The target was a putative transcriptional regulator from Listeria: MVKKEERLGVLLWFRFSRFYNRNMKLTNQNLRDAGISTAQFDCIAQIGLDSEITQQQLAEKLVVTKGNVTQLLTKLEELDYITRTKAGREKHIKLTEKGKKCYLENVPKQEAFQQSQFDKLSRKEQKVLLQLLKKLGE

The starting binder was a nanobody: EVQLVESGGGLVQPGGSLRLSCAASRFIGFFKSLYWVRQAPGKGLEWVSEIITYSGTTKYPDSVKGRFTISRDNAKNTLYLQMNSLRPEDTAVYYCAAKSYPYFSFGGYYSKEYRGQGTLVTVSS

A model of the two together, with the target as the first chain:
């Protein structure tokens, strides 16, 4: 890989890219095995936290794709994960009982999975890595 | 928007008991943890108790351990704090609070904390 210490930044970029891509691939696969896409999971997680959320408010919180929010919500409604009601000019979104079950099965599990991706590092090493990543994002 | 509304505060003599309630506008099982903090006059916020929703595990600082008990009723979306053997130093505004599960997705990093408006507890002769 690196024959001397020259090109360390290129090696770091390679290692970051592989770690990120592998973890995103595993996340997508885990959610697909649970029967939902990552975009659908994001919707369910946000709606569970805010039962008075409007479709506009939800669209503002979701950054997955700007043009797909209506299609995502229509699909989630077809799958019986959400209901939508119209109050004036706004559409309000609520989880169904099926949607609540999906939330409770997947949200804690996804947090645990994301944490587990750093299990080869000690807590001290994770804190150092976090600080270094914050420094790079300045 | 998540709303947390505390009640049950009031004036009580030293050695007395109070039970605080916190009504949530959402199913409380959606939060990672529920907790109580308090603010004595002229002081900062002090953590008082916490319950982890998934496990039911409770935690207390030494200052209240054995005297205070946190509990919840998922069917009523209500968090409780039973306070026994109250002391003048327990005088404070008590706040109910909740913390979401932090996670990352294509939409970014999500972590939110919520806190109510508080209820006053006065412990005095």
């Amino acid at each position: 890989m690196v024959k001397k210490e020259e090109r360390l930044g290129v090696l770091l970029w390679f290692r970051f890219s592989r770690f990120y891509n592998r973890n995103m691939k595993l996340t997508n696969q885990n959610l697909r095995d649970a029967g939902i896409s990552t975009a659908q999971f994001d919707c369910i997680a946000q709606i569970g936290l805010d039962s008075e959320i409007t479709q506009q408010q939800l669209a503002e919180k979701l950054v997955v794709t700007k043009g797909n929010v209506t299609q995502l919500l229509t699909k989630l409604e077809e799958l019986d994960y959400i209901t939508r009601t119209k109050a004036g000019r706004e559409k309000h979104i609520k989880l169904t009982e099926k949607g609540k079950k999906c939330y409770l099965e997947n949200v804690p599990k996804q947090e645990a999975f994301q944490q587990s991706q750093f299990d080869k590092l000690s807590r001290k090493e994770q804190k150092v890595l976090l600080q270094l990543l914050k420094k790079l994002g300045e | 928007e998540v709303q947390l509304v505390e009640s049950g505060g009031g004036l009580v003599q030293p050695g007395g008991s109070l039970r605080l309630s916190c009504a949530a506008s959402r199913f409380i099982g959606f939060f990672k943890s529920l907790y109580w903090v308090r603010q004595a006059p002229g002081k900062g916020l002090e953590w008082v108790s916490e319950i982890i929703t998934y496990s039911g595990t409770t935690k207390y600082p030494d200052s209240v351990k054995g005297r205070f008990t946190i509990s919840r009723d998922n069917a009523k979306n209500t968090l409780y704090l039973q306070m026994n053997s109250l002391r003048p130093e327990d005088t404070a505004v008590y706040y109910c609070a909740a913390k979401s599960y932090p996670y990352f997705s294509f939409g970014g990093y999500y972590s939110k904390e919520y806190r109510g408006q508080g209820t006053l507890v006065t412990v005095s002769s």

The site was mostly helical. Target residues M24, T38, F41, D42, A45 and Q46 met the binder's CDR3, which also reached V107, P108, E111 and Q114. CDR1 lay against the target's G48 to S51 and its K100, Y103 and L104, and formed a salt bridge to E111.

Numbering is sequential along each chain and follows no antibody scheme. All structures and outcomes here were computed, and none was measured in an assay.

## Round 1: F30L

With F30→L in CDR1, the modelled interface improved, and this variant became the parent. The phenylalanine had rested against target G48, L95, K100, Y103 and L104. Leucine kept G48, Y103 and L104, along with the backbone hydrogen bond to Y103, while binder Y114 gained a bond to the backbone of target L49. Some packing was lost elsewhere too, so the gain may reflect a better fit of the smaller side chain.

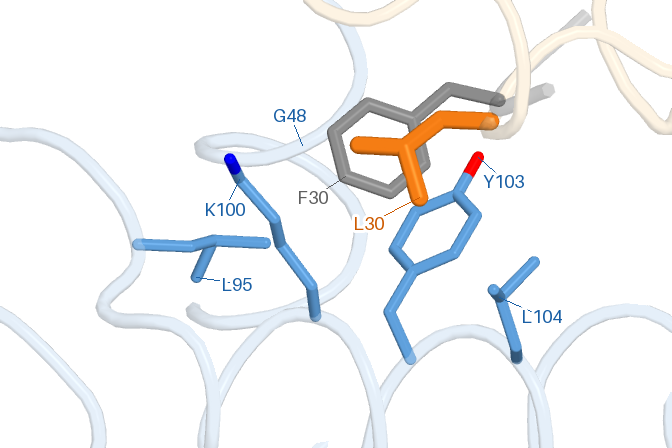
F30→L, with the old side chain gray, the new one orange, and target G48, L95, K100, Y103 and L104 blue. These views use one predicted model apiece and draw its polar contacts as dashes; the text follows the consensus of the predictions, so the two can differ.

## Round 2: Y54I

Y54→I in CDR2 was predicted to boost binding and was carried forward. The tyrosine had made no consistent contact, whereas isoleucine settled against target P108. A compact aliphatic group probably suited the nonpolar proline ring.

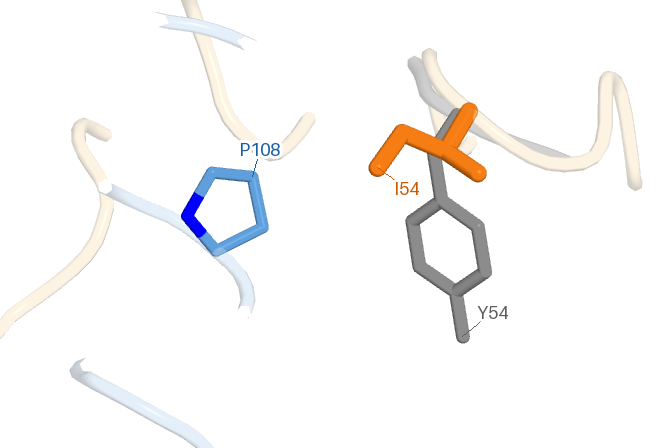
Y54→I beside target P108.

## Round 3: Y110Q

Y110→Q in CDR3 left predicted binding essentially unchanged, and the parent stayed. Tyrosine had leaned on target Q46 and hydrogen-bonded to the K61 backbone; glutamine bonded to Q46 and touched L49 instead. These exchanges, with small shifts elsewhere, apparently balanced out.

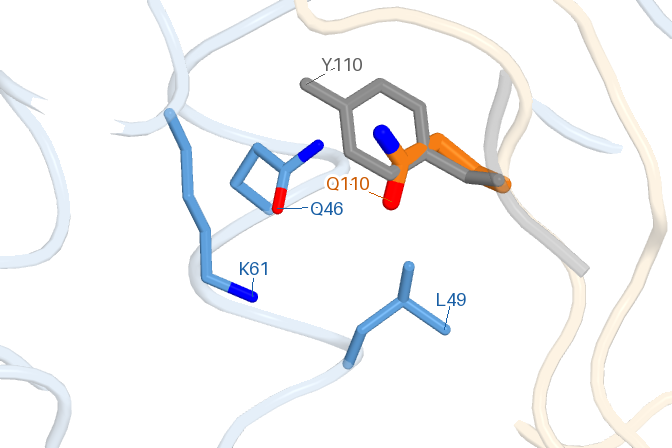
Y110→Q with target Q46, L49 and K61.

## Round 4: L30I

L30→I ranked worse. In the current parent, leucine contacted target G48, K100, Y103 and L104; isoleucine retained only Y103 of these and added L49. Branching next to the backbone may have kept it from seating in the same patch.

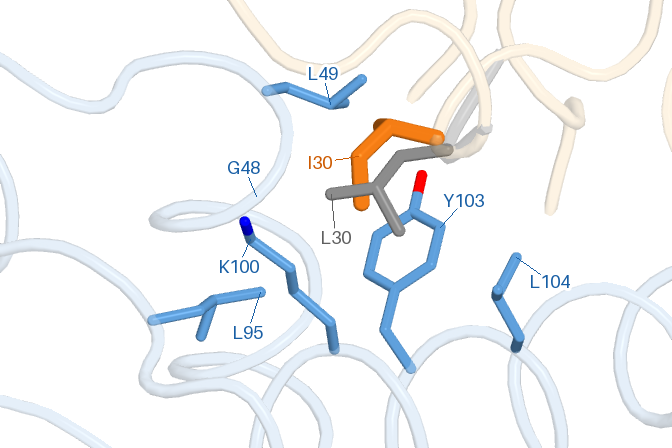
L30→I among target G48, L49, K100, Y103 and L104.

## Round 5: L30F + Y103V + F106L

The modelled interface deteriorated sharply with L30→F + Y103→V + F106→L. In CDR3, valine lost the tyrosine's contact with target F41, lying against A45 and Q46, and leucine 106 left target M24 and T38, merely grazing V64. Binder F30 regained target L95 but reversed an earlier improvement. Lost aromatic packing was a plausible cause, although the three effects could not be separated.

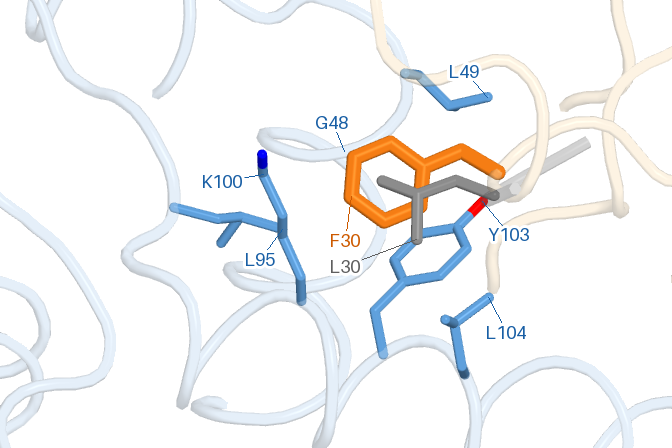
L30→F among target G48, L95, K100, Y103 and L104.

## Round 6: L30M

The L30→M variant was predicted to bind more weakly. Methionine preserved most of leucine's contacts but lost target L104, and binder F27 came away from target K100. All four residues tried here were hydrophobic, so leucine's advantage probably lay in its shape.

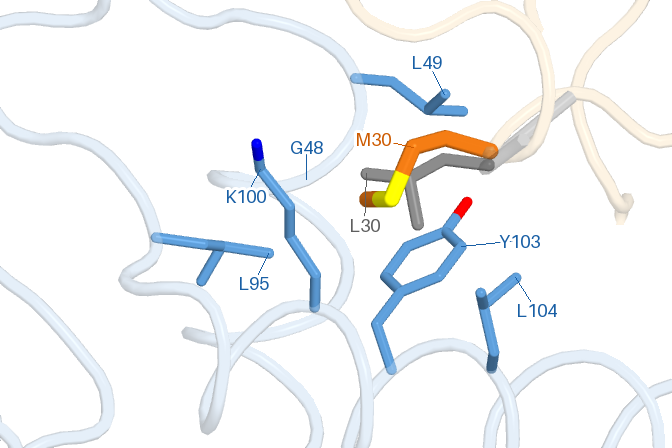
L30→M among target G48, K100, Y103 and L104.

## Round 7: L30F + K32Y + F104G

Predicted binding was greatly reduced by L30→F + K32→Y + F104→G. The binder could not be placed reliably, leaving its new contacts unknown. The substitutions removed the favored leucine and the lysine that paired with target E111, and glycine may have loosened the CDR3 backbone where it had bonded to target Q114.

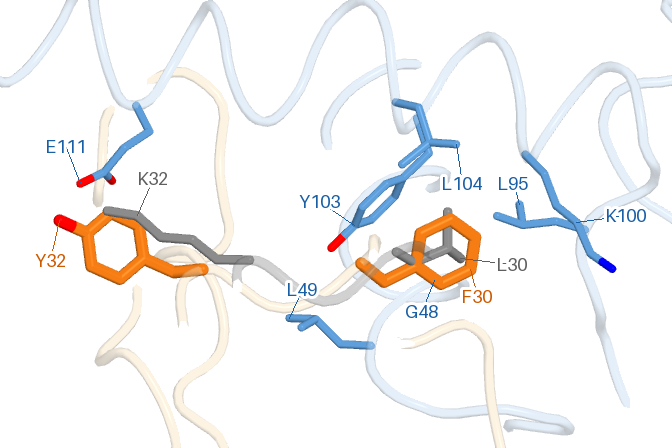
L30→F and K32→Y with target G48, Y103, L104 and E111.

## Round 8: F104L

F104→L was predicted to diminish binding. A backbone hydrogen bond to target Q114 gave way to simple packing, while binder Y103 lost target F41 and binder Y110 lost its bond to target K61. The ring may therefore have helped hold CDR3 in shape.

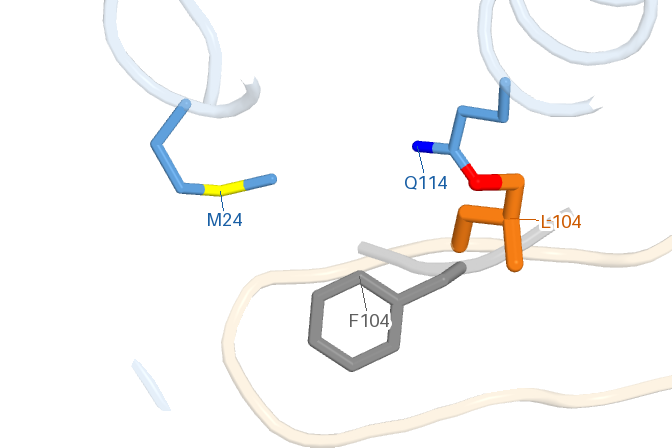
F104→L with target M24 and Q114.

## Round 9: K32N + G107I + Y110E

K32→N + G107→I + Y110→E ranked far worse, with no dependable binding geometry. Asparagine could not maintain the salt bridge to target E111, isoleucine added bulk where glycine had skimmed target D42, K61 and V63, and glutamate replaced the ring on target Q46. Any of these could have contributed.

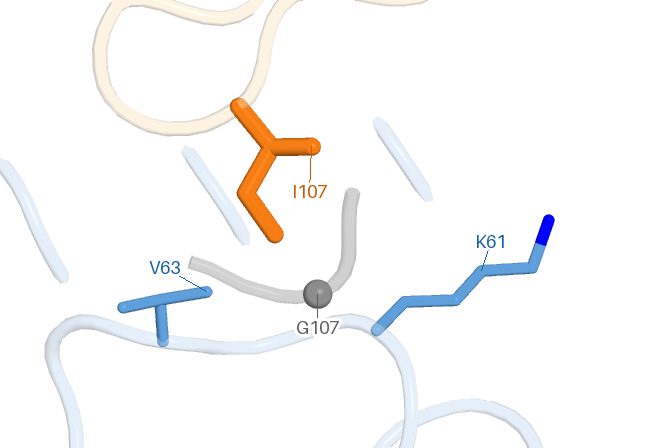
G107→I near target K61 and V63, with the old binder laid onto the new pose.

## Round 10: R26K + F31I + Y110F

The combination R26→K + F31→I + Y110→F was predicted to bind much more weakly, and its placement was uncertain. In the parent, binder R26 and Y110 had hydrogen-bonded to the target backbone at D50 and K61, respectively. Binder F31 had no regular partner on the target, though it might have supported CDR1. No single substitution could be blamed.

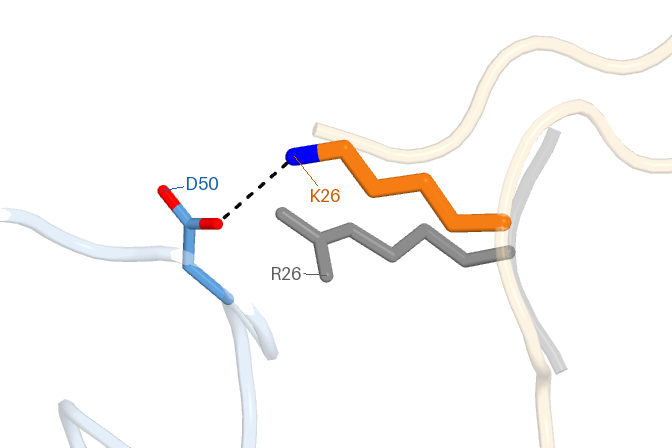
R26→K near target D50, with the old binder superimposed on the new pose.

## Round 11: F106D

F106→D alone greatly reduced predicted binding. Phenylalanine had covered target M24 and T38, and with aspartate no convincing complex emerged. A short, charged side chain was probably a poor match for that largely nonpolar surface, especially with the target's acidic D42 nearby.

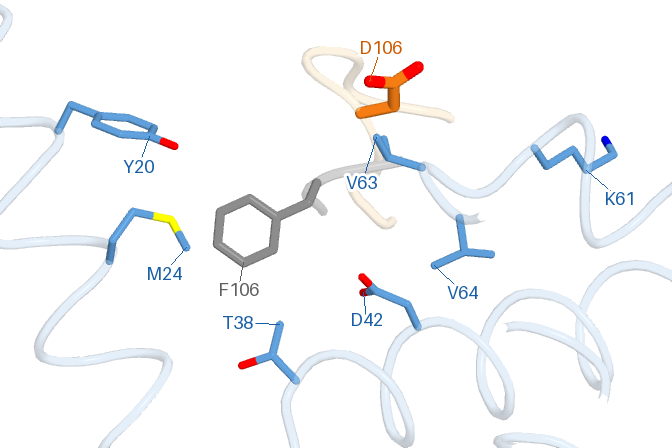
F106→D with target Y20, M24, T38, D42 and V64.

## Round 12: G29F

With G29→F in CDR1, the modelled interface deteriorated markedly. Like glycine, the ring only brushed target L104. The binder gained contacts with target S51 and L49 and lost a bond to K61, which hardly explained so large a drop. The loop may have needed glycine's conformational freedom.

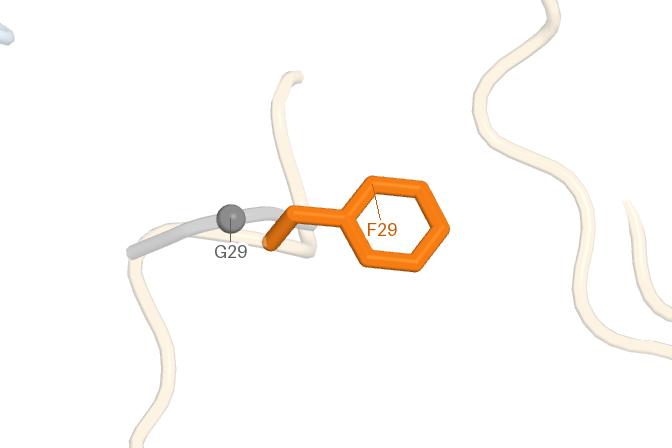
G29→F, with no target residue close enough to be drawn.

## Round 13: R26N + P102G + Y114V

R26→N + P102→G + Y114→V improved predicted binding, and all three entered the parent. Asparagine stayed against target S51 but bonded to the backbone of G48 in place of D50. Glycine exchanged proline's packing on target E111 for a backbone hydrogen bond, and valine gave up a marginal contact with target L49. The new bonds may have helped, but the credit belonged to the set.

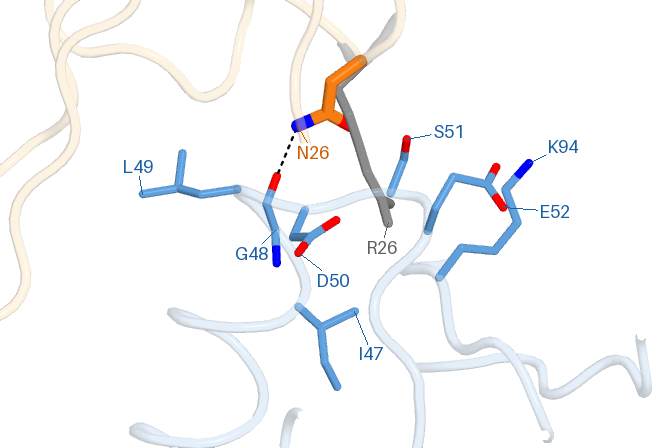
R26→N beside target G48, L49, D50 and S51.

## Round 14: F106M

F106→M ranked about level with the parent and was not kept. The ring had by now lain against target M24 and V64, whereas methionine made only glancing contact with M24 and D42. A long, flexible nonpolar side chain seemed sufficient here.

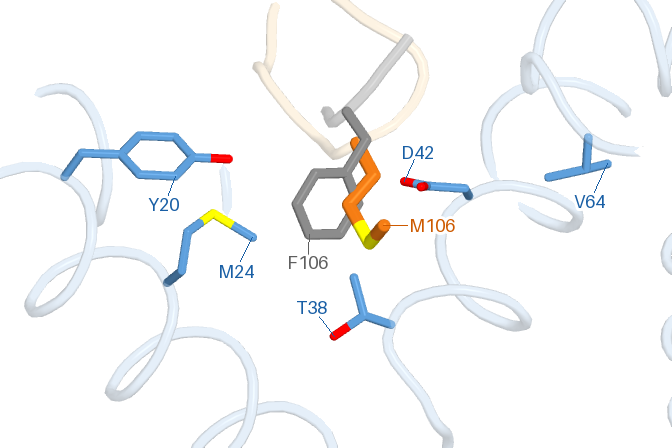
F106→M with target M24, D42 and V64.

## Round 15: Y101R

Y101→R in CDR3 was predicted to diminish binding severely. Both side chains lay on target V107, P108 and E111, so the contacts did not explain the result. Possibly the aromatic ring covered the valine and proline better than a charged side chain could.

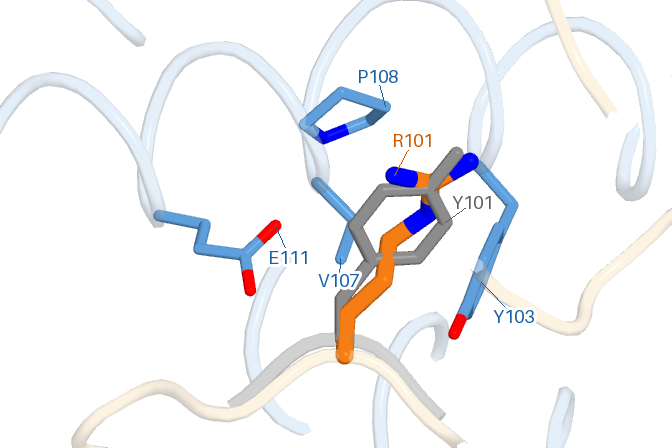
Y101→R against target V107, P108 and E111.

## Round 16: G102Y

G102→Y ranked far worse. The backbone bond to target E111 disappeared, and tyrosine instead met F41, D42 and A45, hydrogen-bonding to D42. The whole binder shifted, giving its F104 new partners but breaking bonds to target D50 and S51. The bulky ring apparently could not fit the parent's arrangement.

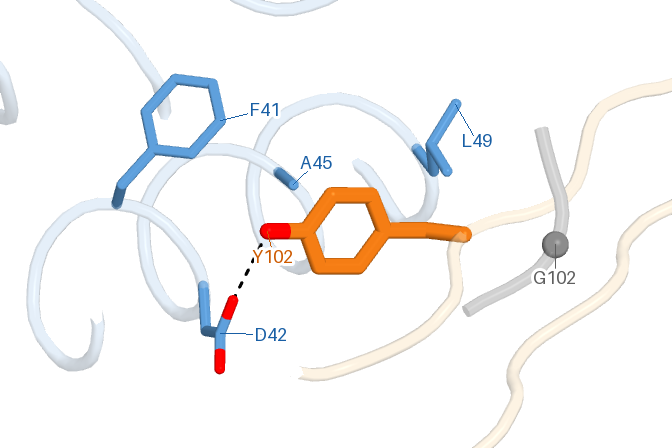
G102→Y with target F41, D42, A45 and L49, the old binder overlaid on the new pose.

## Round 17: G29L + S100D + Y101T

Predicted binding was much reduced with G29→L + S100→D + Y101→T, and no trustworthy pose remained. Together they replaced the CDR1 glycine, put a charge where serine had touched target L49, and removed the ring over target V107, P108 and E111. Their individual costs were unresolved.

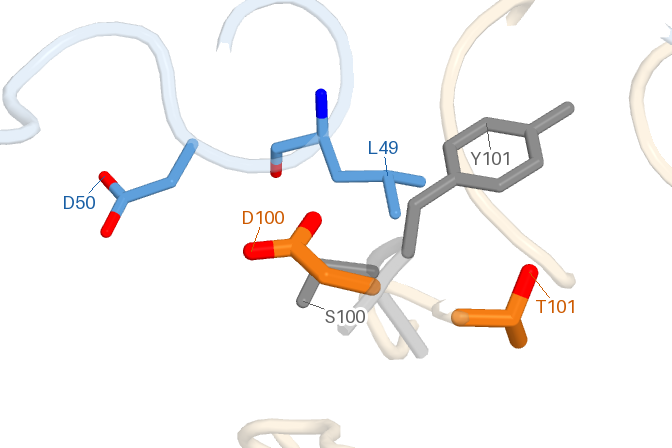
S100→D and Y101→T near target L49 and D50, with the old binder laid onto the new pose.

## Round 18: K32Y

The K32→Y variant was predicted to bind far more weakly. Lysine had both packed against target E111 and formed a salt bridge with it; with tyrosine, the binder's position could not be established. This suggested that the charge pair mattered, although the ring's bulk may also have interfered.

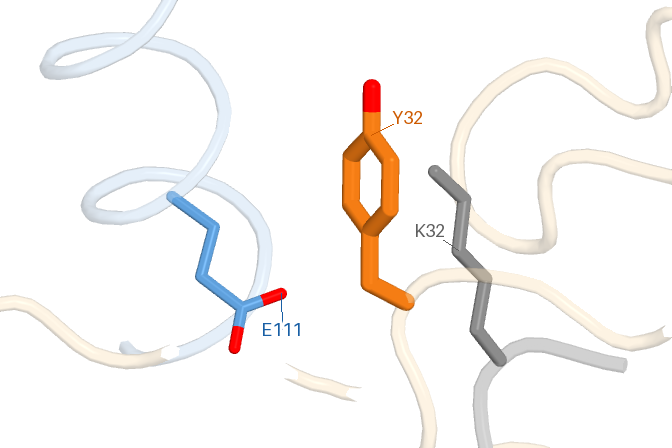
K32→Y beside target E111.

## The final design and the target's preferences

The best design was the parent from round 13, carrying R26→N + F30→L + Y54→I + P102→G + Y114→V. It ranked far better than the start, and its interface was predicted with moderate confidence.

Its sequence was: EVQLVESGGGLVQPGGSLRLSCAASNFIGLFKSLYWVRQAPGKGLEWVSEIITISGTTKYPDSVKGRFTISRDNAKNTLYLQMNSLRPEDTAVYYCAAKSYGYFSFGGYYSKEVRGQGTLVTVSS

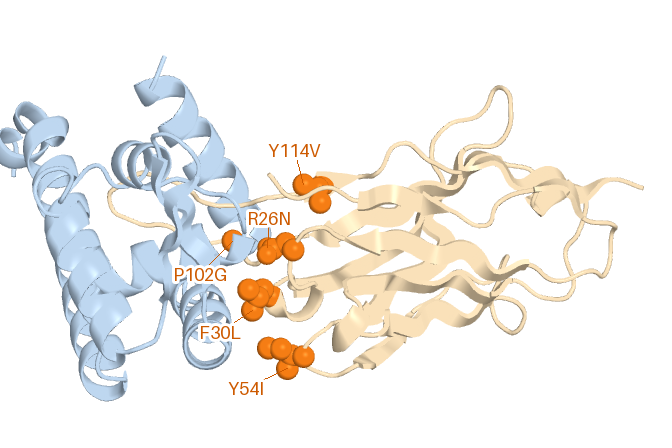
The final complex, with the target pale blue, the binder pale orange, and side chains that differ from the start as orange spheres.

In CDR1, the predictions favored leucine at 30 over phenylalanine, isoleucine or methionine for the patch formed by target G48, K100, Y103 and L104. They also favored glycine at 29 and lysine at 32, the latter facing target E111. Around target P108, they favored isoleucine at binder position 54 and tyrosine at 101.

Elsewhere in CDR3, the preferred pattern was a compact residue at 102, phenylalanine at 104, and phenylalanine or methionine at 106 toward target M24. Binder Y103 on target F41, like binder N26, G102 and V114, was favored on evidence that came mainly from combined substitutions. Binder position 110 accepted either tyrosine or glutamine against target Q46.

The predictions argued against bulky rings at binder positions 29 and 102, arginine at 101, aspartate at 106, and giving up the lysine that paired with target E111.